The target was a GAF domain-containing protein from Alicyclobacillaceae: MAEDPVSGGEVSIPAIIAEVDRLLDESGAFLPGLCNVTSYLFHELPDLSWLGWYVTESVGGNLTLGPFQGPPTVPRIGWGKGVVGSAAFERAVQIVADVRRFPGNLRDRLGTRSEVALPVIRSGIVQGVLSVKSQQVDRFSVIEVELFSAATKRVGDRWPKQGLCSQAAPKDGSNDERKV

The starting design was a 64-residue minibinder: MSEEAREKLEELRRVLEREAPPERREGFFEAGEFQLGRAEAEGRSLEEELKKIIDFVREAVAAN

This is the structural model for those sequences.
């Protein structure tokens, strides 16, 4: 047969997003909800080698490893470096069909061939980045990128305004002269 | 790295000295160096990329 059968299957974005919303809302706290969403998405889709969130420590500094599914990976990625750092820098999804052809890409031990990275933006600030990896070249279809974009938006709508790694301002949380 | 890229990096350095806290300058510069190198390798405009890097720095500084 010359064409793919139903490769990847038909993805029901509304059904998956309804479950994402449920998982985020039932937990009563953001971090456990994010952990459950991470696990749900990783197991709902075939042929993913890794799915997780990097979290902004400070804008323009580092992105630190947050909830993930898959083998251990690097704990920090610099802003503007690699696929994940580029998503933060560009404030835009990065779709990389073959990471071996991405200039300056961070090498990992997962055998990653394709990656999608999606920034979580809240109030104009990148709060984190969803990264999804596969050992297959060009694994992520347009519909799956749409799914990840929708899920990232739902996560972002609930993301704490002060972020996950930093408390509100480093001091008292009031935003006066900022003892920063 | 081309002469144009070096000129853009020096322009970025001057912006960082004026507008970024000292402790964040190295991180911003490294991000800019990476993204300018990427733009050059991909045949994209270095002037447009520098503008995006500077906009990013300004937004990041204003976010505190």
């Amino acid at each position: 047969m010359a064409e793919d059968p139903v490769s990847g299957g038909e993805v029901s974005i509304p059904a998956i997003i309804a479950e994402v919303d449920r998982l985020l809302d039932e937990s009563g706290a953001f971090l456990p909800g994010l952990c459950n969403v991470t696990s749900y998405l990783f197991h709902e889709l075939p042929d993913l080698s890794w799915l997780g969130w990097y979290v902004t420590e400070s804008v323009g500094g580092n992105l630190t490893l947050g909830p993930f599914q898959g083998p251990p990976t690097v704990p920090r990625i610099g802003w503007g470096k690699g696929v994940v750092g580029s998503a933060a820098f560009e404030r835009a999804v990065q779709i990389v069909a073959d990471v071996r052809r991405f200039p300056g890409n961070l090498r990992d031990r997962l055998g990653t061939r394709s990656e999608v990275a999606l920034p979580v933006i809240r109030s104009g600030i990148v709060q984190g980045v969803l990264s999804v990896k596969s050992q297959q070249v060009d694994r992520f279809s347009v519909i799956e990128v749409e799914l990840f974009s929708a899920a990232t938006k739902r996560v972002g709508d609930r993301w704490p305004k002060q972020g996950l790694c930093s408390q509100a301002a480093p001091k008292d949380g009031s935003n006066d002269e900022r003892k920063v | 790295m081309s002469e144009e890229a070096r000129e853009k990096l020096e322009e970025l350095r001057r912006v960082l000295e004026r507008e970024a806290p000292p402790e964040r300058r190295e991180g911003f510069f490294e991000a800019g160096e990476f993204q300018l190198g990427r733009a050059e390798a991909e045949g994209r405009s270095l002037e447009e990329e520098l503008k995006k890097i500077i906009d990013f720095v300004r937004e990041a500084v204003a976010a505190n």

The site comprised target loop residues 58–61, 79–82 and 102–104, together with S86, F89 and E90 in helical structure and Q94 on a strand. The binder's second helix ran from target V59 past G80 and K81 to F102, while its third helix lay against target W79 and F89. All structures, and all judgments of whether an edit helped or harmed binding, came from computation rather than measurement. Each variant was compared with its parent, the best design up to that point.

E30A with F34L merited a look because it was predicted to impair binding severely. In the parent's second helix, E30 formed a salt bridge with target K81, and F34 rested on target K81, G82 and G104. The variant could not be placed reliably on the target. Loss of either the charge or the aromatic ring may have loosened the hold on these loops.

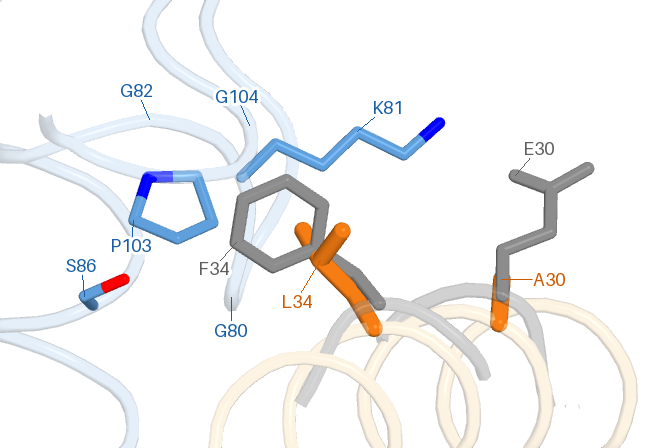
E30A and F34L are shown near target K81, G82 and G104, with old side chains in gray, new ones in orange and target residues in blue. In every panel, a dashed line is a polar contact in that particular model; a bond that most other predictions lack is treated as absent in the text.

Q35K was computed to be highly unfavorable for binding. Binder Q35, in the second helix, had hydrogen-bonded to target S86 and the G80 backbone while touching F89. No dependable complex emerged with lysine, which cannot reproduce an amide's paired donor and acceptor and may have brought a poorly satisfied charge into the interface.

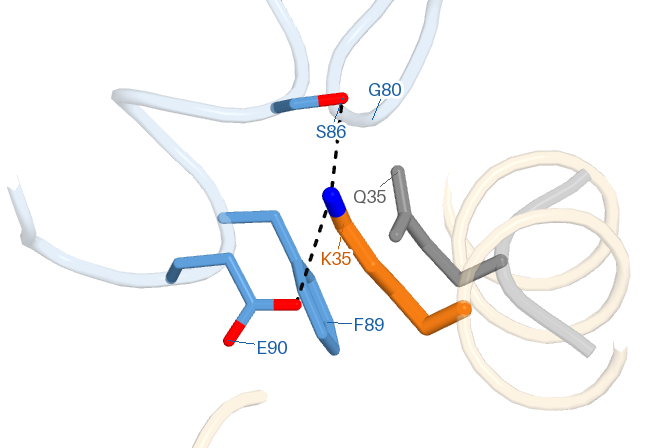
Q35K is shown with target G80, S86, F89 and E90.

For the variant combining A31F, R38Y and I53Y, predicted binding deteriorated sharply. In the parent, A31 sat against target G80, R38 hydrogen-bonded to target Q94 and lay on F102, and I53 met target F89. The variant's position was uncertain. The aromatic rings may have crowded the interface, or the arginine's polar contact may have been missed.

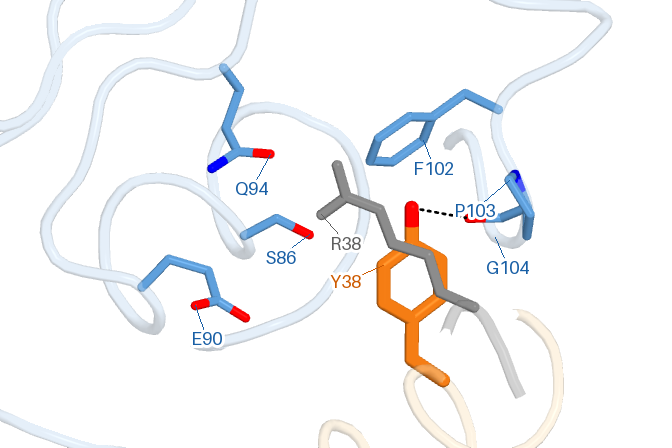
R38Y is shown among target S86, Q94 and F102.

R38M with A60D greatly weakened modelled binding and left no clear binding arrangement. Methionine kept a long, flexible chain at binder position 38 but lacked the guanidinium group that had reached target Q94. Aspartate put a charge in the third helix where alanine had grazed the hydrophobic target V59. Either could have contributed.

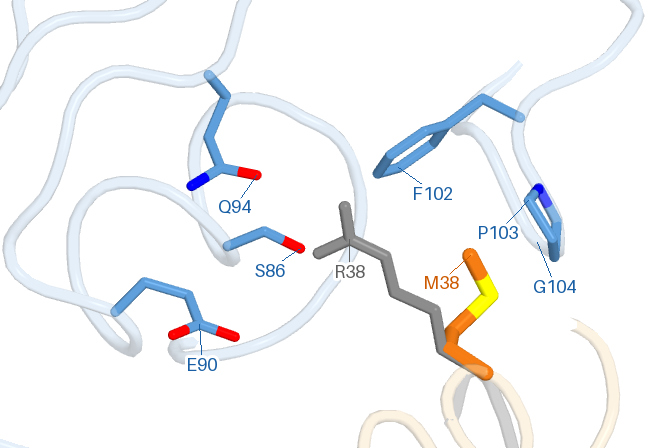
R38M is overlaid on the parent complex near target Q94, F102 and P103.

E49D with E59A was predicted to weaken binding to the target. Both edits lay in the third helix, where E49 sat near the like-charged target E90 and E59 had no persistent target contact. Aspartate retained the negative charge and so presumably offered little relief. The variant had no reliable placement, and the parent's contacts did not explain the decline.

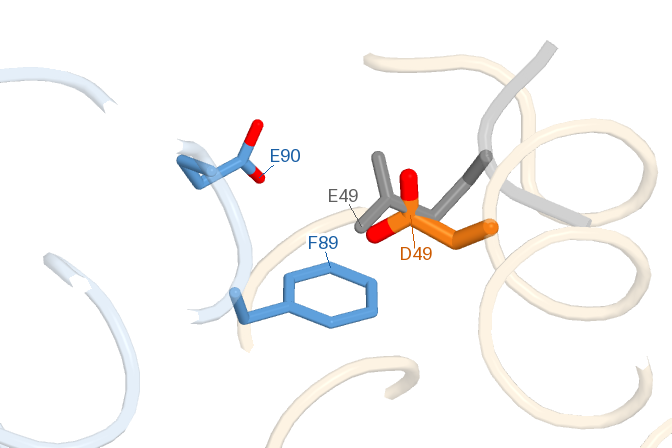
E49D is shown beside target F89 and E90.

E59G was of interest because it markedly impaired computed binding, leaving the complex poorly defined. Since binder E59 had not consistently touched the target, no lost contact accounted for this. Glycine favors helices much less than glutamate or alanine does, so the third helix may have been destabilized.

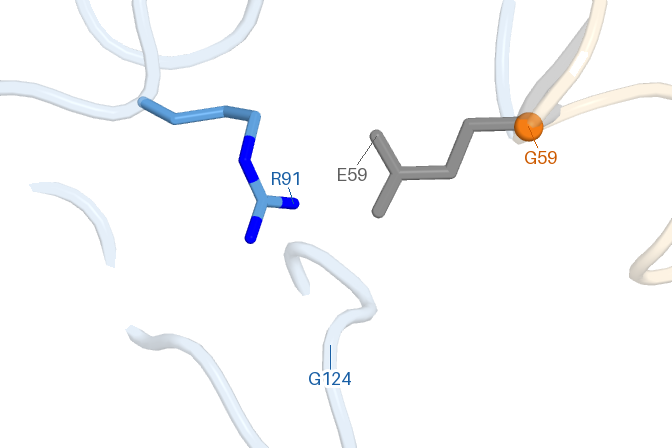
E59G is overlaid on the parent complex with target R91 and G124.

G27K with Q35K was strongly unfavorable for predicted binding, and no trustworthy orientation was found. Binder G27, in the second helix, had made no lasting target contact, whereas Q35 had linked target G80 and S86. Q35K alone had already produced a large decline, so the effect of G27K could not be read.

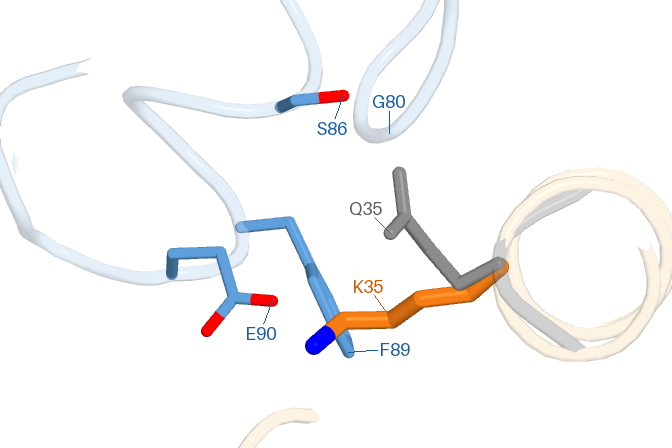
Q35K is overlaid on the parent complex near target G80, S86 and F89.

For the variant carrying F34L and E49R, binding was expected to deteriorate. Arginine removed the like-charge pairing with target E90, but leucine again replaced the ring that had covered target K81, G82 and G104, and the complex remained uncertain. The decline was smaller than for F34L with E30A, which could reflect either the retained E30 or the new R49.

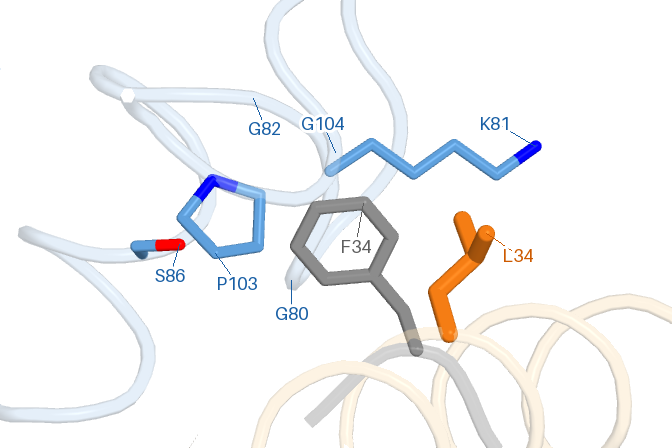
F34L is shown against target K81, G82 and G104.

F28L improved predicted binding. This second-helix residue contacted target G60 both before and after the edit, and binder R38 gained a contact with target P103. The smaller side chain may have let the helix settle better across the site. This variant became the parent.

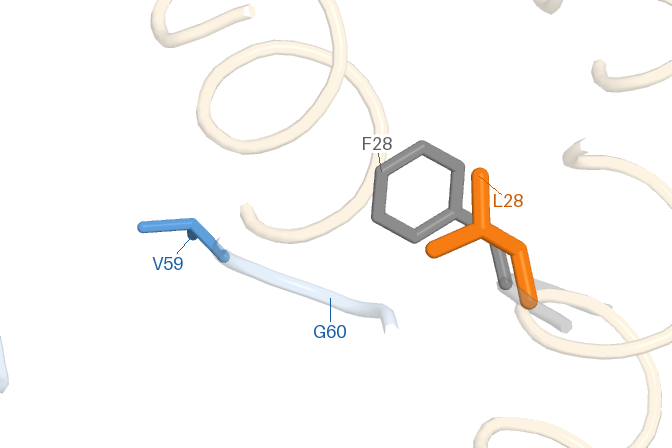
F28L is shown next to target V59 and G60.

R24K with G27R substantially weakened modelled binding to the target. Binder R24 had hydrogen-bonded to the backbone of target V59, while G27 had no regular partner. The variant could not be positioned with confidence. Lysine may have been too short to keep the bond, or an arginine may have been too bulky in place of glycine.

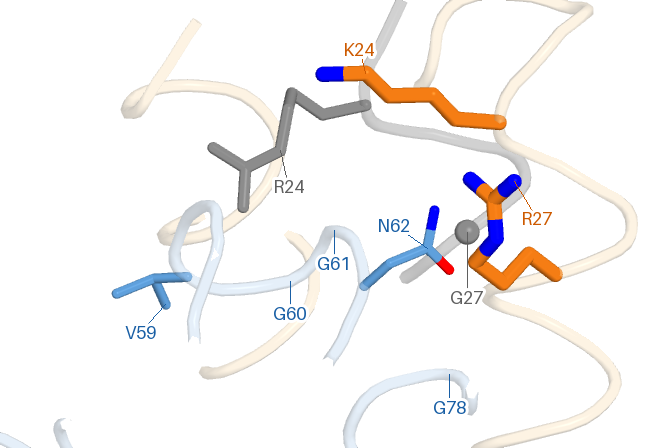
R24K and G27R are shown near target V59, G60 and G61.

Q35N with A63G deserved attention because it was predicted to impair binding. The binder adopted a different arrangement, in which N35 touched target S58 and V59 and hydrogen-bonded to the V59 backbone, replacing the glutamine's contacts with G80, S86 and F89. Near the binder's C terminus, G63 lost the alanine's faint contact with target V59. The shorter amide may have been unable to span its original partners.

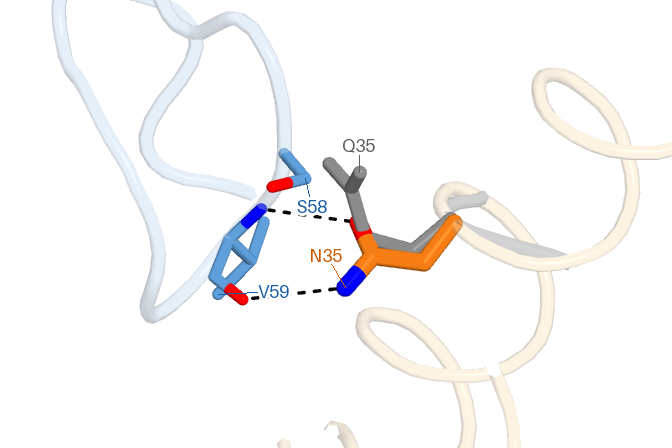
Q35N is shown near target S58 and V59, with the parent binder overlaid on the variant's arrangement.

E30R with F56L was very unfavorable for computed binding and gave no well-defined complex. Arginine put a positive charge where E30 had paired with target K81, probably turning attraction into repulsion. Leucine also reduced the third-helix side chain that had met target G60, W79 and F89. The two effects were not separated.

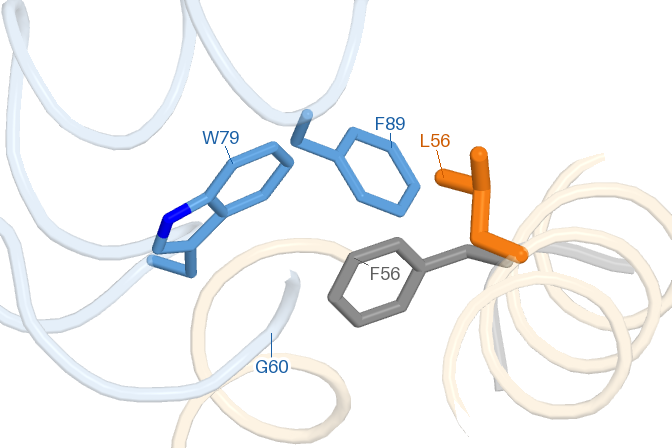
F56L is overlaid on the parent complex with target G60, W79 and F89.

For the R38I, A41M and A60V variant, predicted binding fell steeply. In the parent, R38 hydrogen-bonded to target S86 and Q94 and lay along F102 and P103, while A41 and A60 touched target P103 and V59, respectively. The variant's placement was unreliable. Isoleucine could not supply those hydrogen bonds, and the larger replacements for alanine may not have fitted.

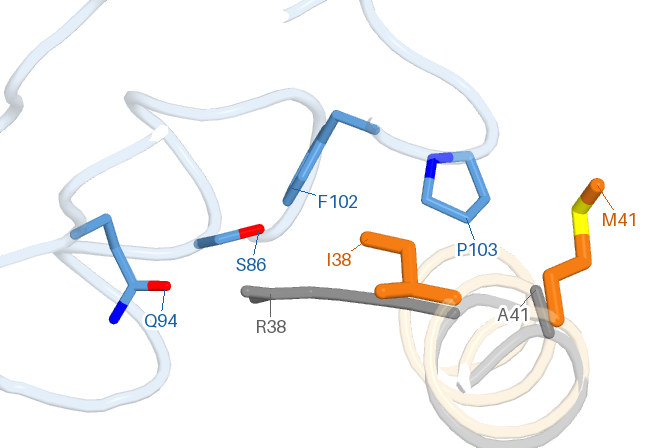
R38I and A41M are shown with target S86, Q94, F102 and P103.

A31M with I53V improved modelled binding. Binder A31 had only brushed target W79, G80 and K81, whereas M31 lay against the rings of W79 and F89. V53 kept the isoleucine's contact with target F89, and binder F56 gained one with target V59. Flexible methionine plausibly filled space over the aromatic patch, although neither edit was tested alone. Both were carried forward with F28L.

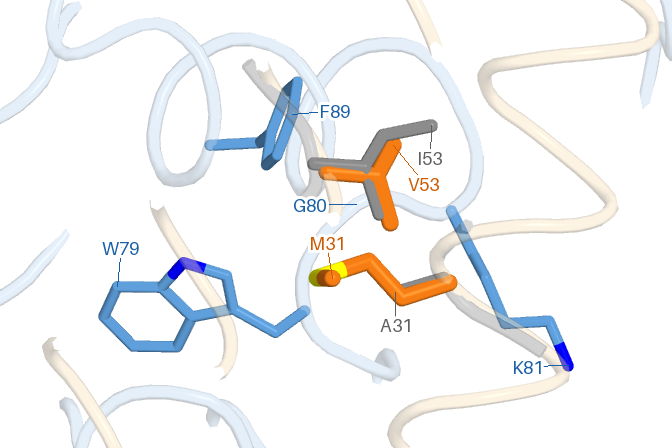
A31M and I53V are shown with target W79, G80, K81 and F89.

F34I, E49Q and V53A together were predicted to weaken binding to the target greatly. The parent's F34 spanned target G80, K81, G82, F102 and G104, a surface that branched isoleucine probably fitted poorly, and alanine offered target F89 less than V53 had. Any benefit from removing the charge near target E90 was insufficient, and no reliable complex formed in the model.

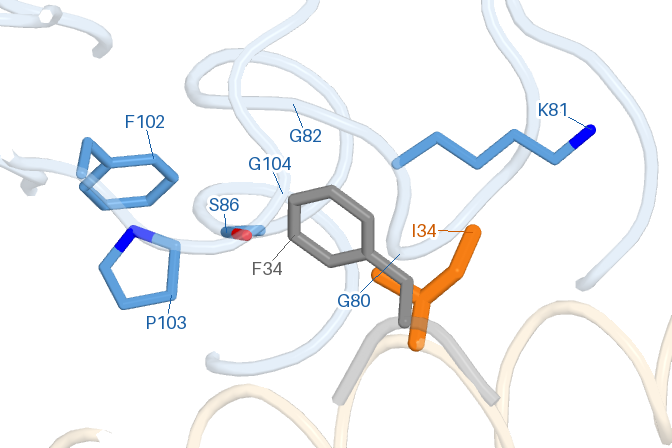
F34I is shown among target K81, G82, F102 and G104.

The combination of R24K, F34Y and E42K was notable because it severely impaired predicted binding. It altered the arginine bonded to the target V59 backbone, added a hydroxyl to the ring beside target G82 and G104, and reversed a charge that had only skimmed target P103. The hydroxyl may have lacked room, but with the variant's orientation uncertain, no single edit could be blamed.

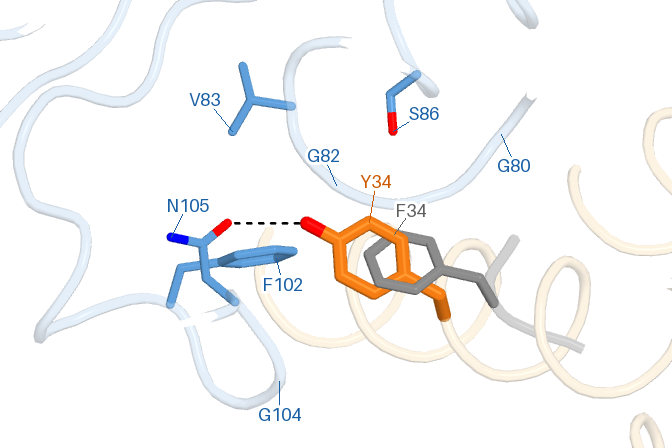
F34Y is shown with target G82, V83, S86, F102 and G104.

E49M, F56V and A63Q together were highly favorable for predicted binding. M49 removed the like charge near target E90 and made contact with F89. V56 kept the contact with target F89 but gave up those with V59, G60 and W79, while Q63 reached target V59, which the parent's A63 had not steadily touched. Elsewhere, binder R44 gained a salt bridge with target E90, binder R38 regained a hydrogen bond to target S86, and binder E59 met target V59. Neutralizing position 49 may have allowed R44 to approach, although the gain could be assigned only to the edits as a set. All three were kept.

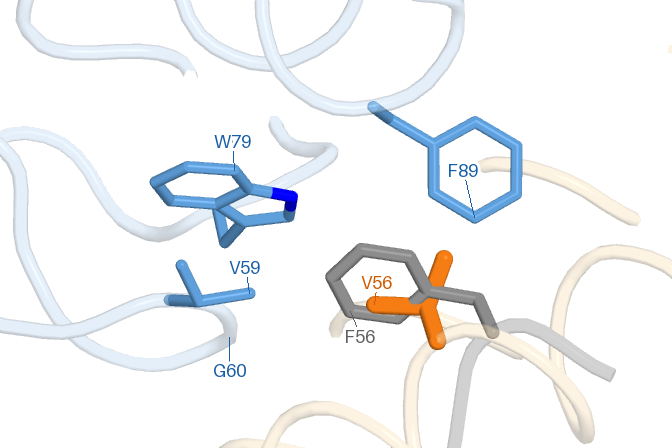
F56V is shown with target V59, G60, W79 and F89.

This last variant was the best overall. It carried F28L, A31M, E49M, I53V, F56V and A63Q, had a confidently modelled interface, and was predicted to bind far better than the starting design.

Its sequence was: MSEEAREKLEELRRVLEREAPPERREGLFEMGEFQLGRAEAEGRSLEEMLKKVIDVVREAVAQN

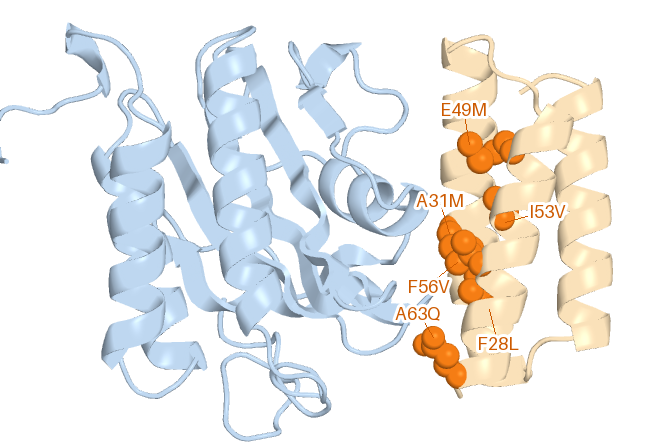
The final complex is shown with the target in pale blue, the binder in pale orange and the side chains that differ from the start as orange spheres.

Taken together, the predictions favored a binder whose second helix kept F34 against the target's glycine-containing loops, Q35 bonded to target G80 and S86, and R38 bonded to target S86 and Q94. Every variant that replaced one of these fared worse, although only Q35 was changed alone. The same held, again from combined edits, for binder R24 at the target V59 backbone and binder E30 opposite target K81.

Around that core, the predictions favored moderately sized aliphatic side chains on the binder: L28 at target G60, M31 across target W79 and F89, and M49, V53 and V56 around F89. The best design also offered R44 and K52 to target E90, with no acid at position 49, and Q63 to target V59. The predictions disfavored lysine at binder position 35 and glycine at helical position 59, as well as variants that reversed the charge facing target K81 or put aromatic rings at binder positions 31, 38 and 53 together.